Reshaping a minibinder for phosphopantetheine adenylyltransferase

The starting design is an 85-residue minibinder that lays its first two helices, the loop between them and part of its fourth helix against bacterial phosphopantetheine adenylyltransferase.

Target: MTLGLYAGSFDPITKGHLDIVQRAASIAGKLVLAVFDTPSKGLLFSTNERLQLCQSAVAGMKNVEVAKFSGLLVEFARSINANFMIRGLRNITDLDYEVAMLMMNRKLNPRVDTIFLYTSQEYQSISSSLIKEVASFGGDITDLVTKDVAQALKSKLSAQAQ

Starting design: SRFSPAEREFLRYLAVGARAQLGRIEVFDPDDEEQIARTARQVADYLRRHKPGELEIPSDEVIDEMIEAVVEAYGPELEELIFAR

This is the structural model for those sequences.
């Protein structure tokens, strides 16, 4: 069984991420959607919140499992015997850099290949950062995220406004 | 000149590993030196355990200097560490 790994902070998961998840899940026998458990500054949602939002978003996808990981992604990929890591590409100007990183990363973990999926045109301009910024100004993001994510953003940002 | 050729190879893996890992964080502050250093330390520990490509492992002191170099260069200058010969 081919095991794919798609990792990120997902703070929060967006429809752009879900586009990649759905396409990766159609290629792999199983996909692990791995939420990075990190003390990084700037994260709006806790790890448990991000896990719950991801699980809700992929609940209808039978071959997608949500997991959390800490430490290095390459170590996690080894521990689960992943065959492929999935990366989304939003534009061509990143490609030269991504290829160089791929070549070096294969030396770090030669058993795991990387698959690049080019972001669908309708999602190329969105990111979790942009969505959080727009929502913080009261902008409408309901077309860019799931219903649960939209509600979670509303609740989180209302609490901060006090 | 700061690092020997063997040391520069370790430094390249350290820089690549740190950048690849930190790229998973969409809202990453490149001035968050503590997170960069912690991540680079994790990569150094990985390299010591797995020694990919018969990599020579520097002393702990040299690794500390390399981590400082990665923190200082993070951003546009990091590419110089990754792609330099």
């Amino acid at each position: 069984m081919t095991l794919g790994l798609y990792a990120g902070s997902f703070d929060p998961i967006t429809k752009g991420h879900l586009d990649i998840v759905q396409r990766a899940a159609s290629i792999a026998g199983k996909l692990v959607l791995a939420v990075f458990d990190t003390p990084s500054k700037g994260l709006l949602f806790s790890t448990n919140e991000r896990l719950q939002l991801c699980q809700s978003a992929v609940a209808g996808m039978k071959n997608v499992e949500v997991a959390k990981f800490s430490g290095l992604l390459v170590e996690f990929a080894r521990s689960i015997n992943a065959n492929f890591m999935i990366r989304g590409l939003r534009n061509i100007t990143d490609l030269d850099y991504e290829v160089a990183m791929l070549m070096m990363n294969r030396k770090l973990n030669p058993r795991v290949d990387t698959i690049f999926l080019y972001t669908s045109q309708e999602y190329q301009s969105i990111s979790s950062s942009l969505i959080k910024e727009v929502a913080s100004f009261g902008g409408d993001i309901t077309d860019l995220v799931t219903k649960d994510v939209a509600q979670a953003l509303k609740s989180k940002l209302s609490a901060q406004a006090q | 000149s700061r690092f020997s050729p063997a040391e520069r190879e370790f430094l390249r893996y350290l820089a690549v590993g740190a950048r690849a890992q930190l790229g998973r964080i969409e809202v990453f502050d490149p001035d968050d030196e503590e997170q960069i250093a912690r991540t680079a330390r994790q990569v150094a520990d990985y390299l010591r355990r797995h020694k990919p490509g018969e990599l020579e492992i520097p002393s702990d002191e040299v690794i500390d200097e390399m981590i400082e170099a990665v923190v200082e260069a993070y951003g546009p200058e990091l590419e110089e560490l990754i792609f330099a010969r």

Binder helix 1 runs past target M104, M101 and L73, helix 2 covers target L72, E75 and L108, and helix 4 reaches target Y97 and A100. The structures and binding effects described here may be plausible, but they are computed, not measured. Each mutant is built on the incumbent, the best design so far, and compared with it.

1. Problem: Binder Q21 hydrogen-bonds to the backbone of target G71 and L73, E26 bonds to target H17, and F83 rests on target A100. What does Q21L+E26I+F83Y do? Solution: Predicted affinity falls sharply, and no reliable pose emerges. Leucine and isoleucine cannot make those side-chain hydrogen bonds, which may explain the loss.

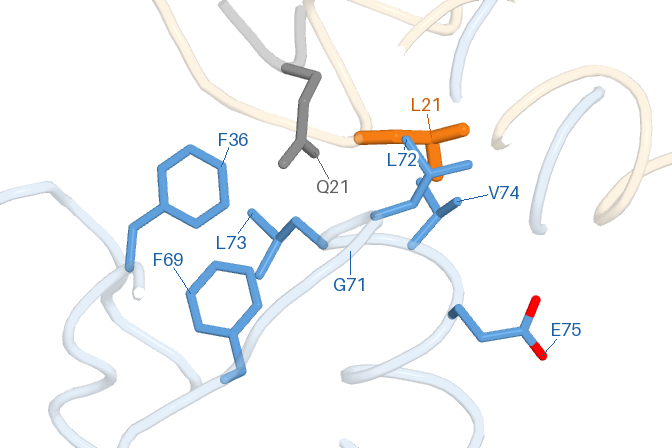
Q21L laid onto the earlier pose near target G71, L72 and L73, with the old side chain gray, the new one orange and target residues blue. Throughout, dashed lines are the polar contacts of just the one model drawn; the text goes by what most predictions agree on, which may be fewer bonds.

2. Problem: Binder Y13 lies across target M104, K107 and L108, and R19 against target M101. How does Y13Q+R19Y fare? Solution: The modelled interaction gets weaker. Y19 still meets target M101, but Q13 keeps only target K107, suggesting that the ring was useful cover for the hydrophobic patch.

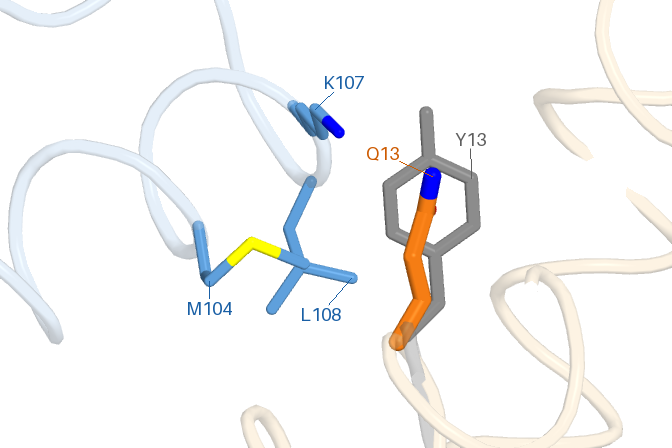
Y13Q beside target M104, K107 and L108.

3. Problem: What about E26N+F83V, which shrinks the binder residues touching target H17 and A100? Solution: The pair is computed to be unfavorable. N26 only grazes target S9 and H17, and V83 has no lasting contact. Both probably lack reach.

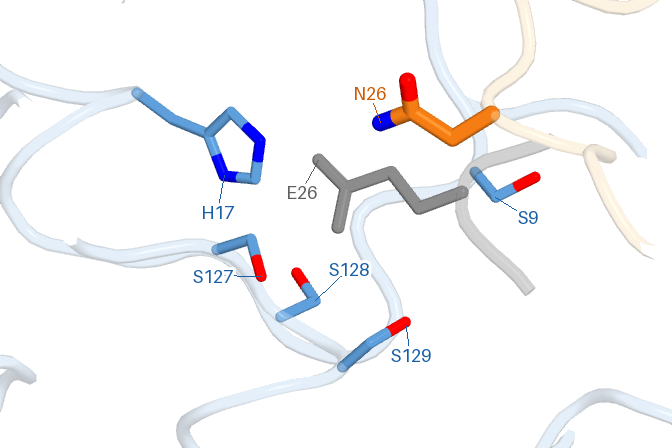
E26N with target S9, H17 and S127 to S129.

4. Problem: Binder A20 skims target M101 and N105, R24 touches target L73 near the like-charged target R87, and Q35 hydrogen-bonds to target T38. What follows from A20F+R24L+Q35M? Solution: Predicted affinity rises, and this becomes the incumbent. F20 meets target L73, M85 and R87, while M35 lies against target P39 and S40. L24 nestles among target A7, F36, F69 and L73, its backbone bonding to target S9, and binder E26 now reaches target S127. Filling a greasy pocket and relieving charge repulsion probably both help.

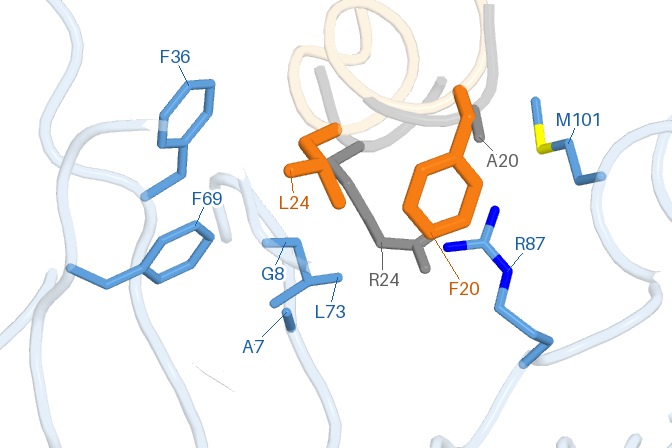
R24L and A20F among target A7, F36, F69, L73 and R87.

5. Problem: Binder R19 touches target M101, and E26 hydrogen-bonds along target S127 to S129. Where does R19I+E26S lead? Solution: The modelled interaction weakens. I19 retains target M101, but S26 makes only a backbone bond to target S9, and binder H50 loses target R78. Serine seems too short to replace glutamate here.

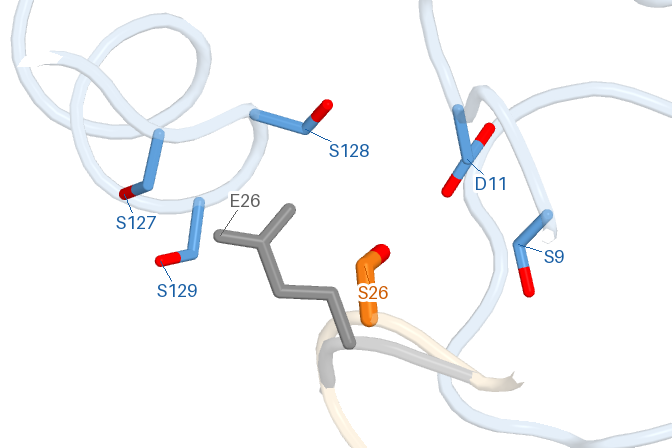
E26S with target S9 and S127 to S129.

6. Problem: Binder G17 has no regular partner, F20 contacts target L73, M85 and R87, and M35 contacts target P39 and S40. What is the effect of G17I+F20V+M35I? Solution: Predicted affinity drops steeply. I17 finds target M101, but the pose shifts, V20 and I35 disengage, and binder L24 loses target A7. Added bulk at 17 and lost bulk at 20 could each unseat the helix.

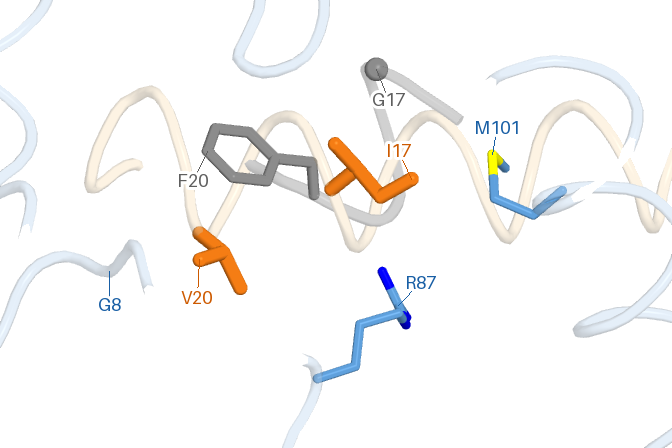
F20V and G17I near target G8, R87 and M101, with the old binder laid onto the new pose.

7. Problem: Binder R19 sits by target M101, L24 in the pocket around target F36, and M35 by target P39 and S40. How does R19K+L24M+M35R compare? Solution: It is computed to be unfavorable. K19 keeps target M101 and R35 bonds to target T38 and P39, but M24 holds only target L73, and binder E26 leaves target S127. Looser anchoring around the pocket is a plausible cause.

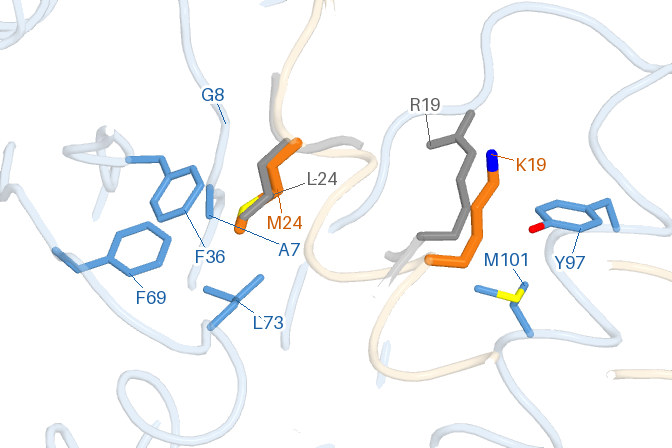
L24M and R19K with target A7, F36, F69, L73 and M101.

8. Problem: Binder F20 lies against target L73, M85 and R87, Q21 bonds to the target backbone, and E54 has no stable contact. What happens with F20K+Q21E+E54L? Solution: The modelled interaction gets much weaker, with no trustworthy pose. Burying new charges is likely costly, and glutamate lacks glutamine's hydrogen-bond donor.

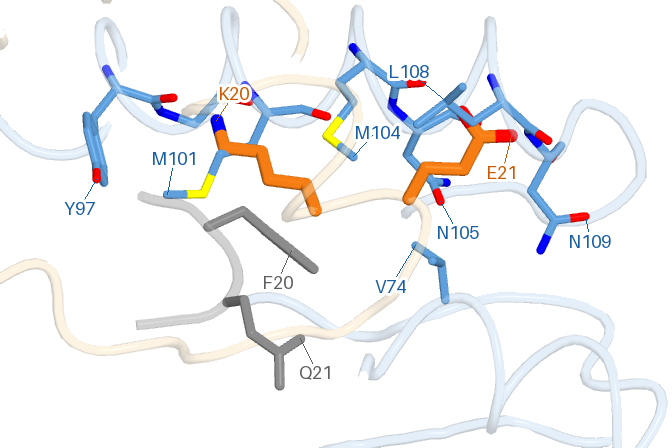
Q21E and F20K laid onto the earlier pose, with target V74, M101 and N105.

9. Problem: Binder Q42 touches target L72, Y46 spans target L72, V74, E75, R78 and L108, and R49 forms a salt bridge with target E75. What comes of Q42Y+Y46L+R49L? Solution: Predicted affinity falls a long way, and the binder cannot be placed reliably. Removing a broad ring and a charge pair together probably undoes helix 2's grip.

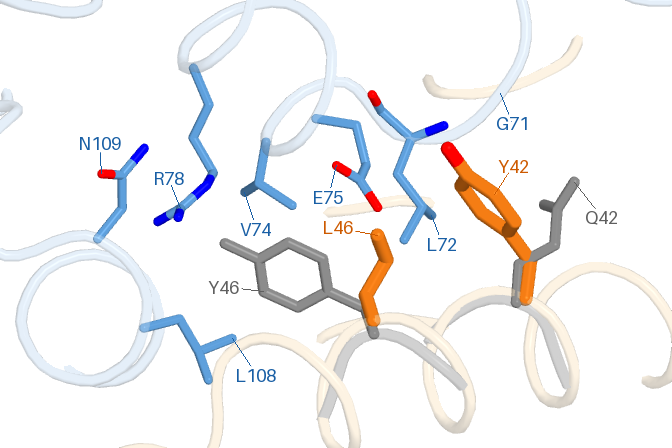
Y46L and Q42Y laid onto the earlier pose, with target L72, V74, E75, R78 and L108.

10. Problem: Binder G23 has no consistent contact, and V27 just brushes target S129. What does G23S+V27D bring? Solution: The modelled interaction gets stronger, so both substitutions carry forward. S23 hydrogen-bonds to target R87 and D27 to target S129. Each apparently supplies an oxygen that a nearby polar group can use.

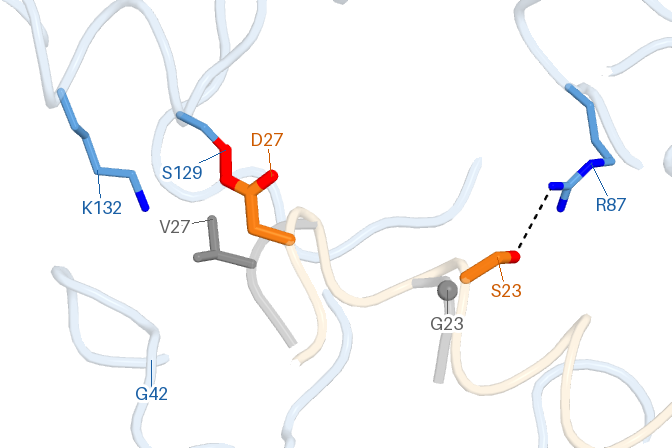
V27D and G23S with target R87, S129 and K132.

11. Problem: Binder F20 contacts target L73, M85, R87 and N105, L24 fills its pocket, and E79 touches target Y97. How does F20P+L24M+E79Q turn out? Solution: Predicted affinity falls. M24 preserves the pocket contacts this time, and Q79 stays on target Y97. P20, which touches only target M101 and may strain the helix, is the likeliest cause.

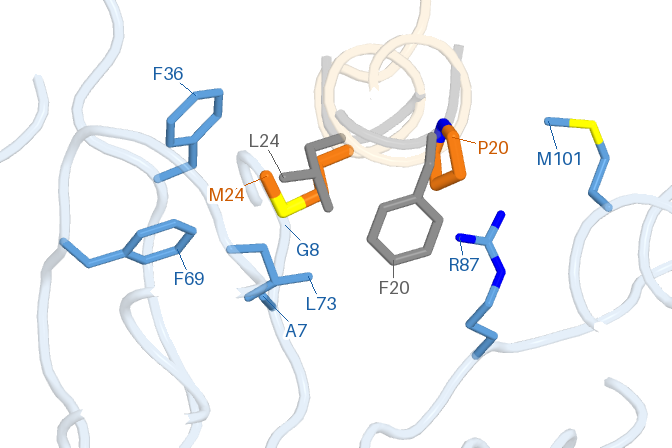
L24M and F20P among target A7, F36, F69, L73 and M101.

12. Problem: Binder Q21 bonds to the backbone of target G71 and L73, L24 sits by target F36 and F69, and Q42 meets target L72. What does Q21L+L24M+Q42V yield? Solution: It is computed to be highly unfavorable. V42 keeps target L72, but the pose moves, L21 disengages, and M24 ends up by target M85, R87 and T114. Glutamine's bonds may be what holds helix 1 in register.

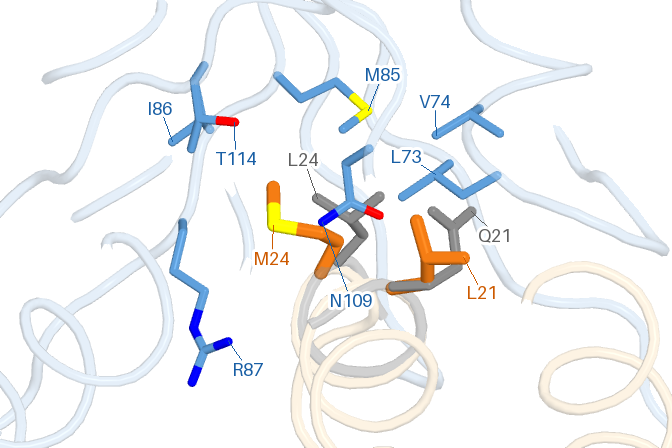
L24M and Q21L near target L73, M85, R87 and T114, with the old binder laid onto the new pose.

13. Problem: What about F20A+Q21N, shortening the binder ring beside target M85 and R87 and the amide bonded to target G71 and L73? Solution: The modelled interaction is weaker. A20 touches only target N105, N21 keeps the bond to target L73 but not G71, and binder S23 loses target R87. Retaining an amide may be why this loss is milder than in the other mutants at 21.

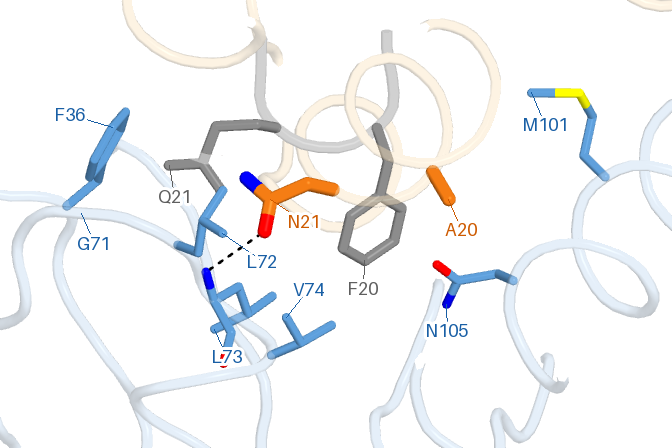
Q21N and F20A with target G71, L72, L73 and N105.

14. Problem: Binder Y13 covers target M104, K107 and L108, while R38 grazes target P39. What results from Y13Q+R38H? Solution: Predicted affinity falls heavily. Both new residues make only glancing contacts, the pose shifts, and binder F20 loses target L73, M85 and R87. This again suggests a role for the tyrosine, though the local contacts do not explain why the drop is larger.

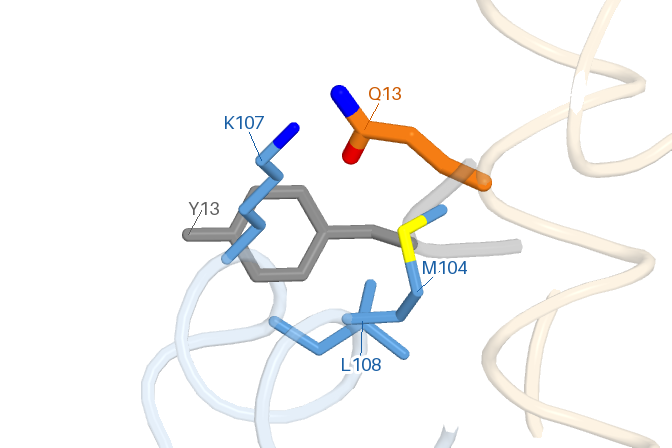
Y13Q with target M104, K107 and L108.

15. Problem: Binder V16 rests on target M101 and M104, Q21 bonds to the target backbone, and Q42 touches target L72. How does V16K+Q21A+Q42H perform? Solution: The modelled interaction becomes far weaker. H42 meets target G71 and L72, but K16 keeps only target M104, A21 scarcely reaches target L72, and binder Y13 leaves its patch as the pose changes. Lost hydrogen bonds and a charge among methionines may both contribute.

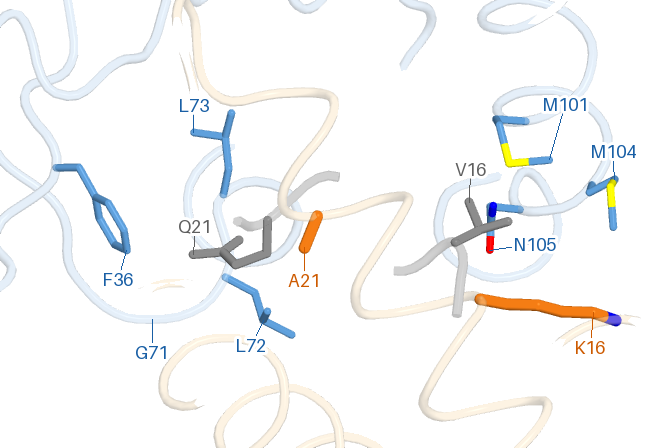
Q21A and V16K with target G71, L72, L73, M101 and M104.

16. Problem: Binder L47 touches target L108, G53 has no steady partner, and E79 lies against target Y97. What does L47I+G53P+E79R do? Solution: Predicted affinity rises, giving a new incumbent. I47 keeps target L108, and P53 stays clear of the target. R79 retains target Y97 and adds a salt bridge to target D96, while binder R19 pairs with target D94. Matching this acidic patch probably outweighs a few contacts lost elsewhere, though proline could also help by stiffening its loop.

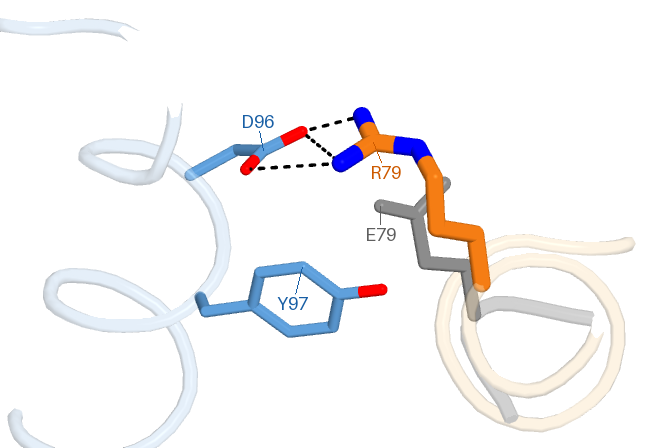
E79R beside target D96 and Y97.

This last incumbent is the best design overall. It carries A20F+G23S+R24L+V27D+Q35M+L47I+G53P+E79R, its interface is confidently modelled, and its predicted affinity is far above that of the start.

Final design: SRFSPAEREFLRYLAVGARFQLSLIEDFDPDDEEMIARTARQVADYIRRHKPPELEIPSDEVIDEMIEAVVEAYGPELRELIFAR

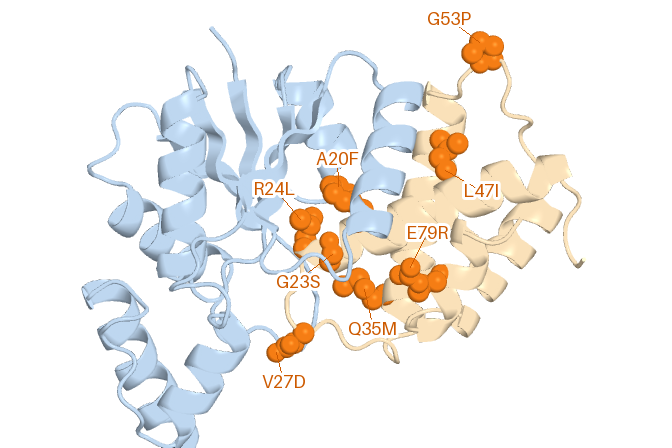
The final complex, with the target pale blue, the binder pale orange and side chains that differ from the start as orange spheres.

What does this target want? Every mutant combines substitutions, so the role of each position remains an inference. The predictions favor a hydrophobic center on binder helix 1: an aromatic ring at 20 against target L73 and M85, and leucine at 24 among target A7, F36 and F69. Between them, binder Q21 supplies an amide long enough to bond to the backbone of target G71 and L73. Binder Y13, V16 and Y46 cover the nonpolar surface around target M101, M104 and L108, and binder M35 rests on target P39.

Around that center, the predictions favor matched polar groups: binder S23 for target R87, binder E26 and D27 for target S127 to S129, binder R49 for target E75, and arginines at binder 19 and 79 for target D94 and D96. They argue against replacing binder Q21, shrinking the binder's rings at 13, 20 and 46, shortening its E26, or putting positive charges at its positions 16, 20 and 24.